# Nanobody contacts on a Telluria solute-binding protein

A surface crowded with arginine and lysine poses a double problem for a binder. The charged tips need acidic or hydrogen-bonding partners to replace the water they give up, while the long stems offer nonpolar surface to pack against. This work addressed such a site, a basic helix and its neighboring loops, on a solute-binding protein family 3/N-terminal domain-containing protein from the Telluria group.

Target sequence: MKIGFLLLSSLFSCALALPARGADLVFGVSTGSAMPMTRFHRDELTGGLLKDVGDALAHELNVRPRYLTLPRKRVESALENGTVDLLCDLRPEWLDGKRWQWSDTVFSNKQIIVGRVDTAPLSTLRALAGARTGTITGYRYPALERELGRQFVRDDTASDDLNLRKLLRRRFDYMLTNSLYYDYQRRAHAERVRLSRTALTVEHFDTYCALPPNGKLTLAQVNRALLALRKNGKMQAILESYQPAN

Starting nanobody (VHH): QVQLQESGGGLVQPGGSLRLSCAASGDTSSIVDVGWYRQAPGHQRELVAVKMAGEPIEYTESVKGRFTISRDNARKMVYLQMNSLKPEDTAVYYCNAFSVLYRDGSPLYYDYWGQGTQVTVSS

The predicted pose of the binder on its target:
């Protein structure tokens, strides 16, 4: 006797309620990055703007996100050989070649020059001519390269946090960074991190996801996910959570 | 907390030598950078020498080859050997230690200074 037909229907309905698992998607993240963009623990990405964006994108794409941290100099090869599927904190001017696909805007930022509270204010890029300036290995600074040429004297290091340490130790008087990093340091560490009260803006820029030409995802899929996150308010909520409260 | 106490300053003739010592006490396990800085009257405090963990030692140009920073972690001491002293080396010398602690994966920076020791090189 099939008493189990109704019980089988109930059990079958419960089994059909189990969520399907998506495929893995590997996001690249630069080891040169810092809060608010990235939080690292033992070289693993554990938080920050880029993790929240990556997790939200993966949810919209019905994939499981994975994160691979790598130095900036390995980004092109990791994208090309499929070690990472995309990296969402880049712009075309920062990568070699033209083979990459670029999403719609992920977030906006500013490239800036900052000093300590005791550092002379800068009004022009030319004031850095011949002065050792804190920079990140593998990063590009087109406006400074054009303005100063050989008088752009880089003091390269691995990350924004190490550049900040060098600045605070007076190894140089100015460093290049971005406004999200600067605003975070001033907000989170105001009593201990004595950065200049003003920053010289070098340029405004947007960042994008960079994709290889023949990867797991199409550009259209990524852009539809980004649009969905903007329309449902999730992207704005993520971005606001990492910006100064006014 | 970290406390720093300098000693070894004094009056010296040009060409002479001094060794500055800096005793560290308190919770010194988080110190990543140590340094010596100096300030002459009417000038800003300037770097003399700094040892950052994982970085080459940095000296200001005017002291390269004459001054040597060293650290003895077992004794919790930082030293500055100053040779071939010049009148322009006259300043108050400050020992500095810099700590990095992490909270929720974000660095917290702590900057510790001694009270200073006077170095005077007679002209």

All structures and outcomes here are computational predictions, and real binding may differ. Residues are numbered sequentially along each chain, without an antibody numbering scheme. Each round made substitutions in the nanobody and was compared with the baseline, the best design up to that point.

## The face of the basic helix

Round 1 combined E55→G/N96→S/F98→W/G105→L. In the binder, E55 had formed a salt bridge with target K166 and leaned on L162, N96 had hydrogen-bonded to target R169, F98 had rested on target L168 and R169, and G105 had grazed target R39. The predicted effect was strongly negative. No reliable binding mode emerged, and the cost of removing polar partners could not be separated from that of adding bulk.

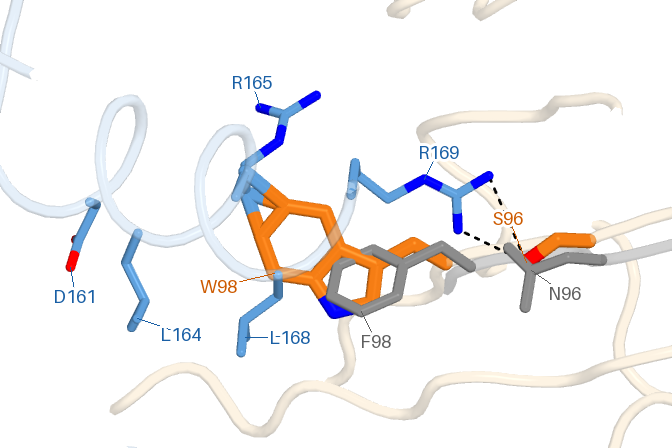
F98→W and N96→S near target R165, L168 and R169, with old side chains in gray, new ones in orange and target residues in blue. Only one of the repeated predictions is pictured each time, with dashes for its possible hydrogen bonds; the description keeps to bonds found in a majority of the models.

Round 2 tested D33→Q alone, at a CDR1 aspartate that paired with target R165 and lay against R169. Predicted affinity decreased sharply, and the nanobody could not be placed with confidence. Glutamine can still form hydrogen bonds but is longer and neutral, which suggests that this spot depends on a short, negatively charged side chain.

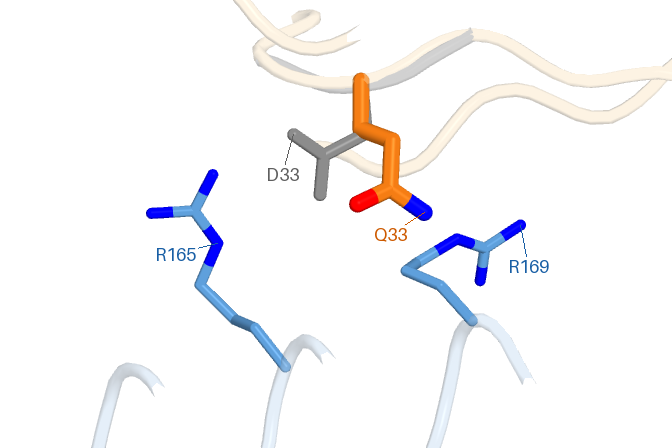
D33→Q beside target R165 and R169, with the variant laid onto the earlier design's pose.

In round 3, M52→W replaced a CDR2 methionine that spread across target R165, K166, R169 and R171. The variant came out far behind in the prediction. Tryptophan kept most of those partners but lost R165. Binder V50 also lost its packing on target R169 and R171, and binder Y37 its packing on R170. A rigid ring probably cannot settle among these stems as flexible methionine does.

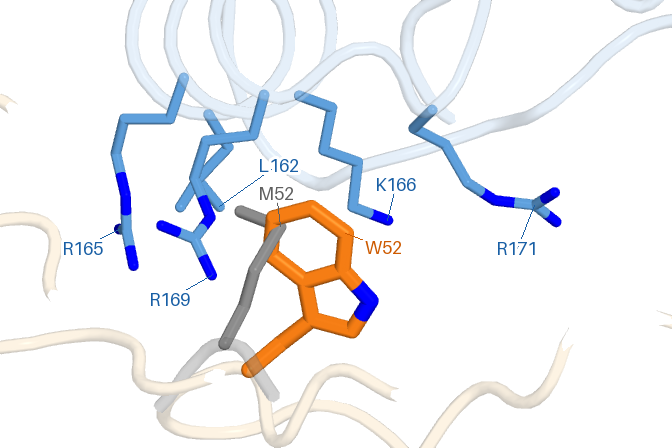
M52→W among target R165, K166, R169 and R171.

Round 4 made F98→D, exchanging the CDR3 ring that covered target L168 and R169 for an acid. The result was a large predicted loss, with no dependable pose. Despite the nearby positive charge, this position appears to need nonpolar contact, and a carboxylate beside leucine would likely be costly to strip of water.

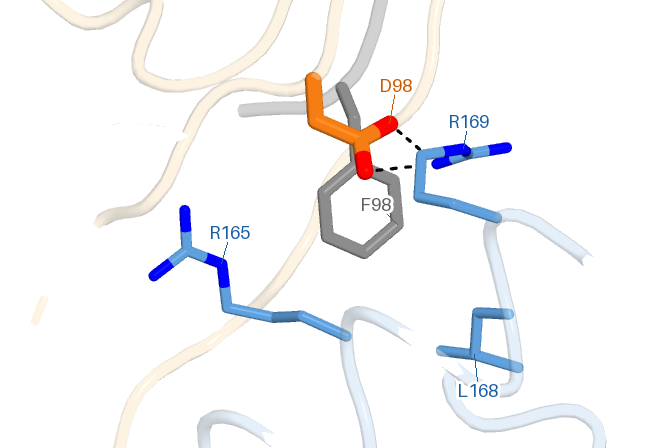
F98→D next to target R165, L168 and R169.

## CDR3 and the neighboring loops

Round 5 brought together E58→A/N96→R/L108→V/Y109→L. Binder E58 had made salt bridges to target R132 and R171, and N96 its hydrogen bond to target R169. Binder L108 had brushed target H189, while Y109 had covered target L164, R165 and V193. This design ranked much lower in the prediction and had no convincing pose. Removing an acid and adding an arginine beside R169 plausibly worsened the charge balance, though neither change was isolated.

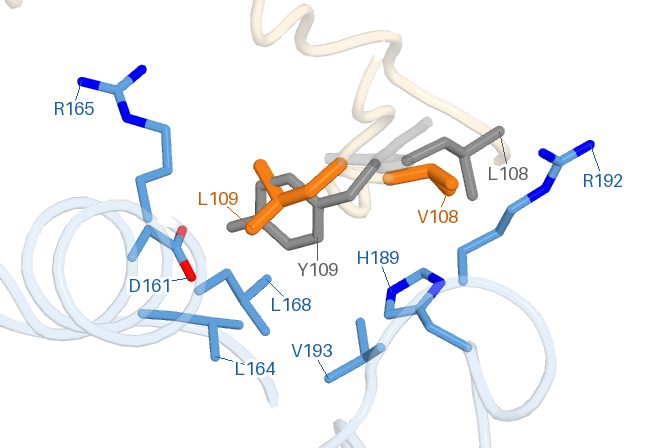
Y109→L and L108→V near target L164, R165, H189 and V193.

Round 6 introduced D111→W, where the aspartate had been a salt-bridge partner of target R169. Predicted affinity fell steeply, and the complex was left without a well-defined arrangement. Aromatic rings can stack on arginine, but here a ring apparently could not stand in for the charge pair.

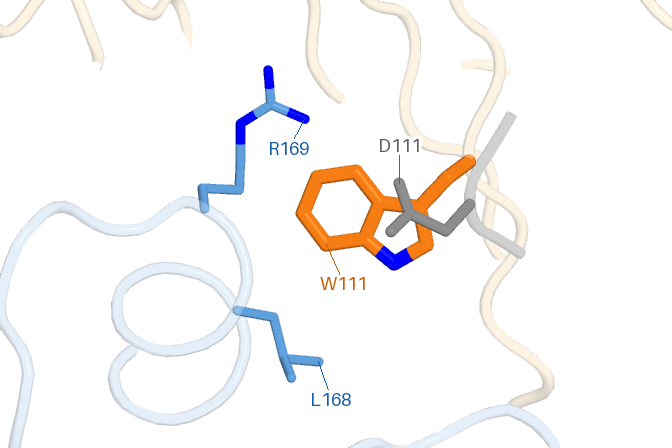
D111→W beside target L168 and R169.

The neighboring tyrosine, which rested on target R192, was changed in round 7 by Y110→W. The predicted effect was neutral, and the baseline was kept. Tryptophan lay against the same arginine, so either ring seems to serve, with no evident benefit from the extra surface.

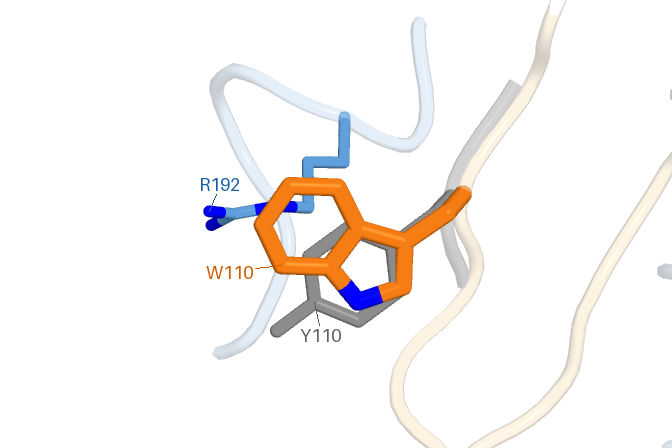
Y110→W against target R192.

## The pocket around target R169

Round 8 applied V32→W/V50→E/N96→L/Y110→Q. Binder V32 had only skimmed target R165, V50 had sat against target R169 and R171, N96 had hydrogen-bonded to R169, and Y110 had leaned on target R192. The combination gave a large predicted loss.

Binder E50 formed salt bridges to target R169 and R171, W32 met target R165, and further hydrogen bonds appeared from binder A53 to R165 and from binder E55 to target T157. However, L96 offered R169 only packing, Q110 hardly reached R192, and packing was lost between binder M52 and R169, binder Y37 and target R170, and E55 and target K166. The new charge pairs apparently did not make up for the disturbed fit.

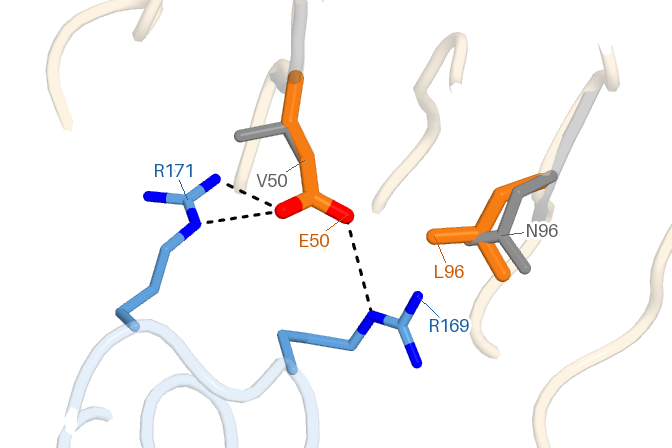
V50→E and N96→L near target R169 and R171, with the old binder laid onto the new pose.

Round 9 combined A53→D/F98→V/Y102→N/D111→F. Binder A53 had lightly touched target R165, and Y102 had no persistent partner. F98 had covered target L168 and R169, and D111 had paired with R169. The design came out well behind in the prediction, with no trustworthy pose. Losing the acid at 111 was a likely contributor, given round 6.

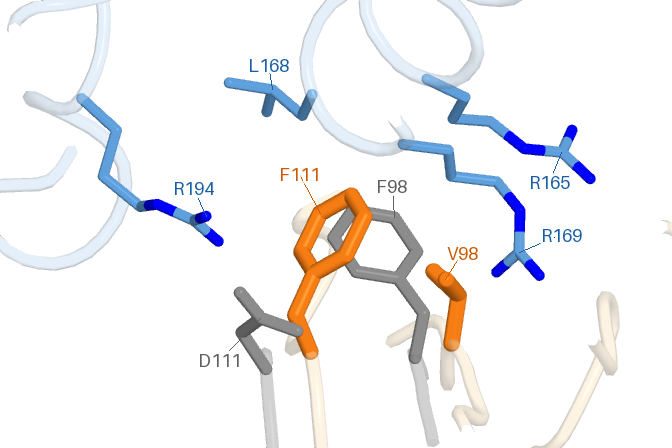
D111→F and F98→V near target R165, L168, R169 and R194.

Round 10 took D111→F on its own, again replacing the aspartate paired with target R169. Its predicted effect was strongly negative, and the pose was again unresolved. This substitution was therefore enough to produce a loss like that of round 9, which left the other changes in that round unjudged. Both aromatic replacements pointed to a need for the acid, although their bulk may also have mattered.

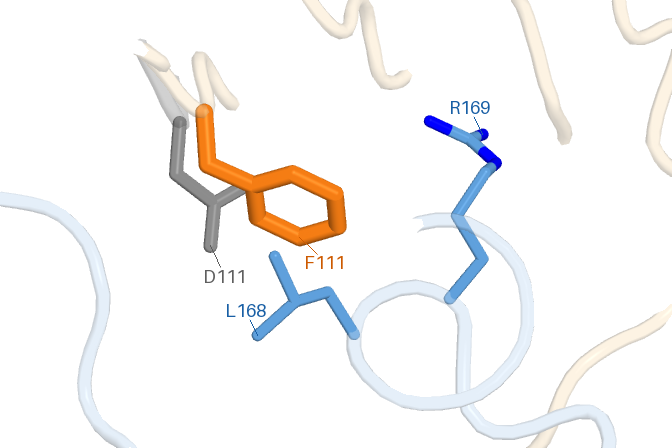
D111→F beside target L168 and R169.

Round 11 tried F98→L at the ring lying on target L168 and R169. Predicted affinity increased, and this design became the baseline. Leucine stayed on R169 but gave up L168, which binder Y109 now reached. Y109 also gained a hydrogen bond to the backbone of target D161, and binder P107 came against that residue, while binder S106 lost its hydrogen bond to target Y184. A somewhat smaller side chain that remained nonpolar may have let CDR3 settle more closely along the helix.

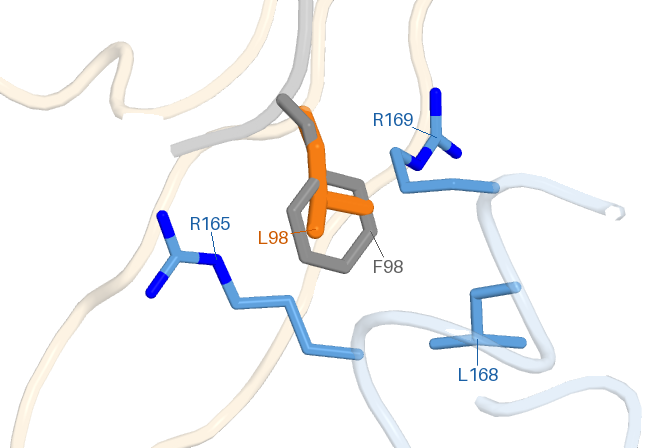
F98→L near target R165, L168 and R169.

## CDR2 and the flanks of CDR3

Round 12 added V32→I/M52→Y/A53→K/Y109→K to the L98 baseline. There, binder V32 touched target R165, A53 made a backbone hydrogen bond to it, and M52 lay across target R165, K166 and R169. Binder Y109 covered target L164, R165 and L168, with hydrogen bonds involving target D161 and H189. The variant ranked far lower in the prediction and lacked a credible pose. A ring at 52, as in round 3, and a charge on the nonpolar patch under 109 were plausible causes, but neither was isolated.

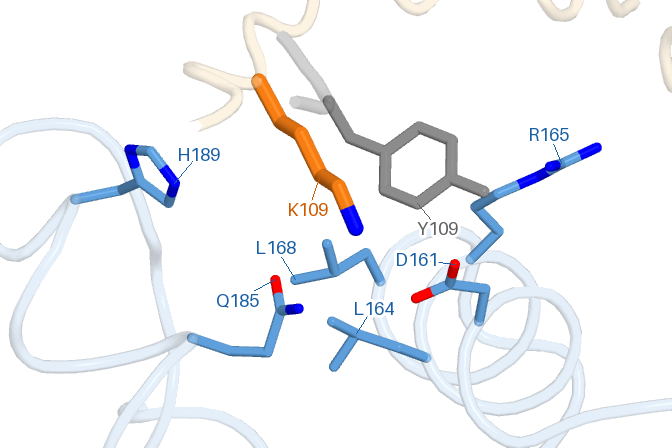
Y109→K near target D161, L164, R165, L168 and H189.

Round 13 made A53→G, at a residue whose hydrogen bond to target R165 was a backbone contact. The prediction was essentially unchanged, and alanine was retained. Glycine made the same bond, suggesting that the methyl group contributed little.

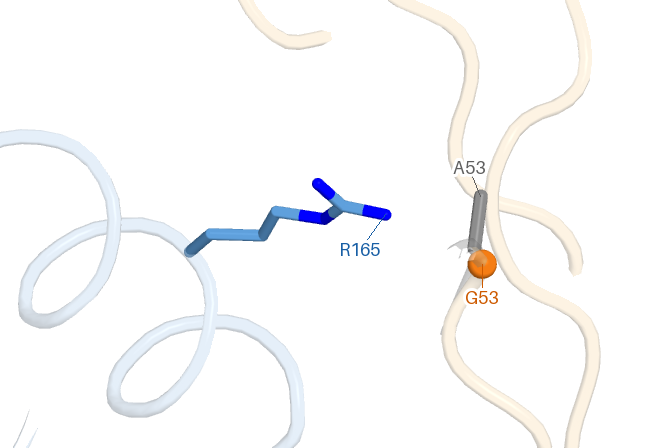
A53→G next to target R165.

In round 14, Y112→V replaced a CDR3 tyrosine with no lasting target contact. The variant came out about level in the prediction and was not carried forward. Valine had no steady partner either. The hydrogen bond from binder Y109 to the backbone of target D161 disappeared, hinting that it was dispensable.

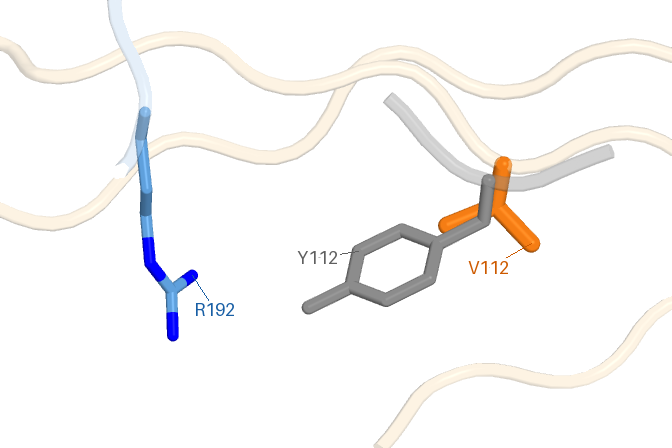
Y112→V with target R192 drawn.

Round 15 combined A53→K/E58→D/L101→R/Y109→F. Binder A53 had its backbone bond to target R165, E58 paired with target R132 and R171, and L101 had no regular contact. Y109 covered target L164, R165 and L168 and hydrogen-bonded to target D161 and H189. The result was a predicted gain, and all four substitutions joined L98 in the new baseline.

Binder K53 kept the backbone bond, D58 held R171 but no longer R132, and R101 found no steady partner. F109 preserved the ring's packing and exchanged the earlier hydrogen bonds for backbone bonds to target R192 and R194. Binder R103 also gained a hydrogen bond to the backbone of target A188. CDR3 may have seated better against the target's loop, but no single substitution could be credited. The presence of K53 here made it an unlikely sole cause of the loss in round 12.

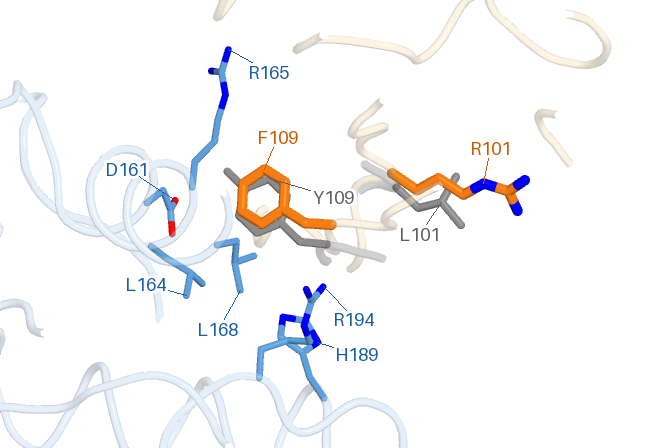
Y109→F and L101→R, with target L164, R165, L168, H189 and R194 drawn.

Round 16 made Y59→F/N96→H/L98→E/D104→Y. Binder Y59 had no stable contact, N96 hydrogen-bonded to target R169, L98 rested on that arginine, and D104 formed a salt bridge with target R39. Predicted affinity decreased greatly, no pose could be assigned with confidence, and the baseline stood. The acid at 98 echoed round 4, although the changes at 96 and 104 could also have contributed.

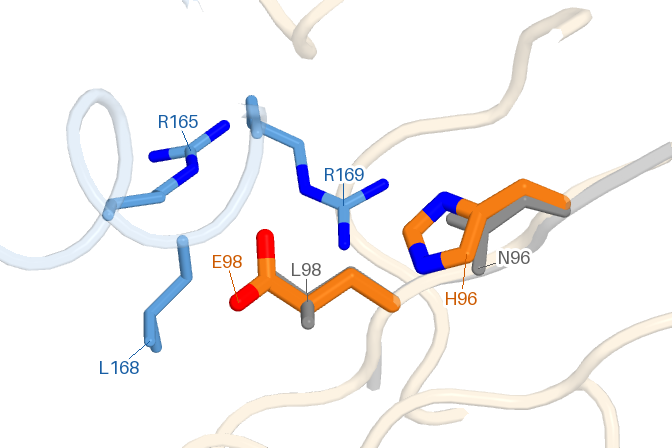
L98→E and N96→H near target R165, L168 and R169, with the variant laid onto the earlier design's pose.

## The whole interface

The best design overall came from round 15 and carried A53→K/E58→D/F98→L/L101→R/Y109→F. It ranked far higher than the start in the prediction, and its interface was modelled with confidence.

Final nanobody: QVQLQESGGGLVQPGGSLRLSCAASGDTSSIVDVGWYRQAPGHQRELVAVKMKGEPIDYTESVKGRFTISRDNARKMVYLQMNSLKPEDTAVYYCNALSVRYRDGSPLFYDYWGQGTQVTVSS

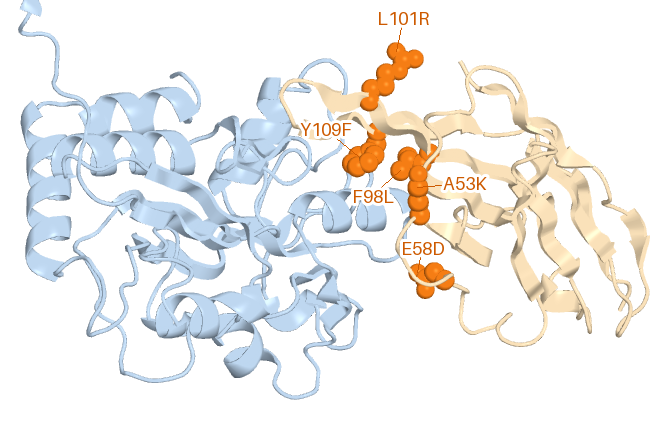
The final complex, with the target in pale blue, the binder in pale orange and side chains that differ from the start as orange spheres.

The predictions favor a binder that surrounds target R165 and R169 with both charge partners and well-fitted nonpolar groups. The best-supported acids are binder D33, facing R165, and D111, facing R169 and, in the final design, target R194. Binder Y37 and N96 supply hydrogen bonds to R169, although Y37 was never varied and N96 changed only in combinations. Farther out, binder D58 and D104 pair with target R171 and R39.

For packing, the predictions favor flexible methionine at binder position 52, leucine at 98, and an aromatic ring at 109 over target L164, R165 and L168. Position 110 accepts tyrosine or tryptophan against target R192, while 53, which binds through its backbone, and 112 appear more permissive.

The changes to avoid, on these predictions, are neutralizing D33, replacing D111 or M52 with a bulky ring, and putting an acid at 98. Even on this basic surface, negative charge appears to help only where it reaches a charged tip without displacing nonpolar packing.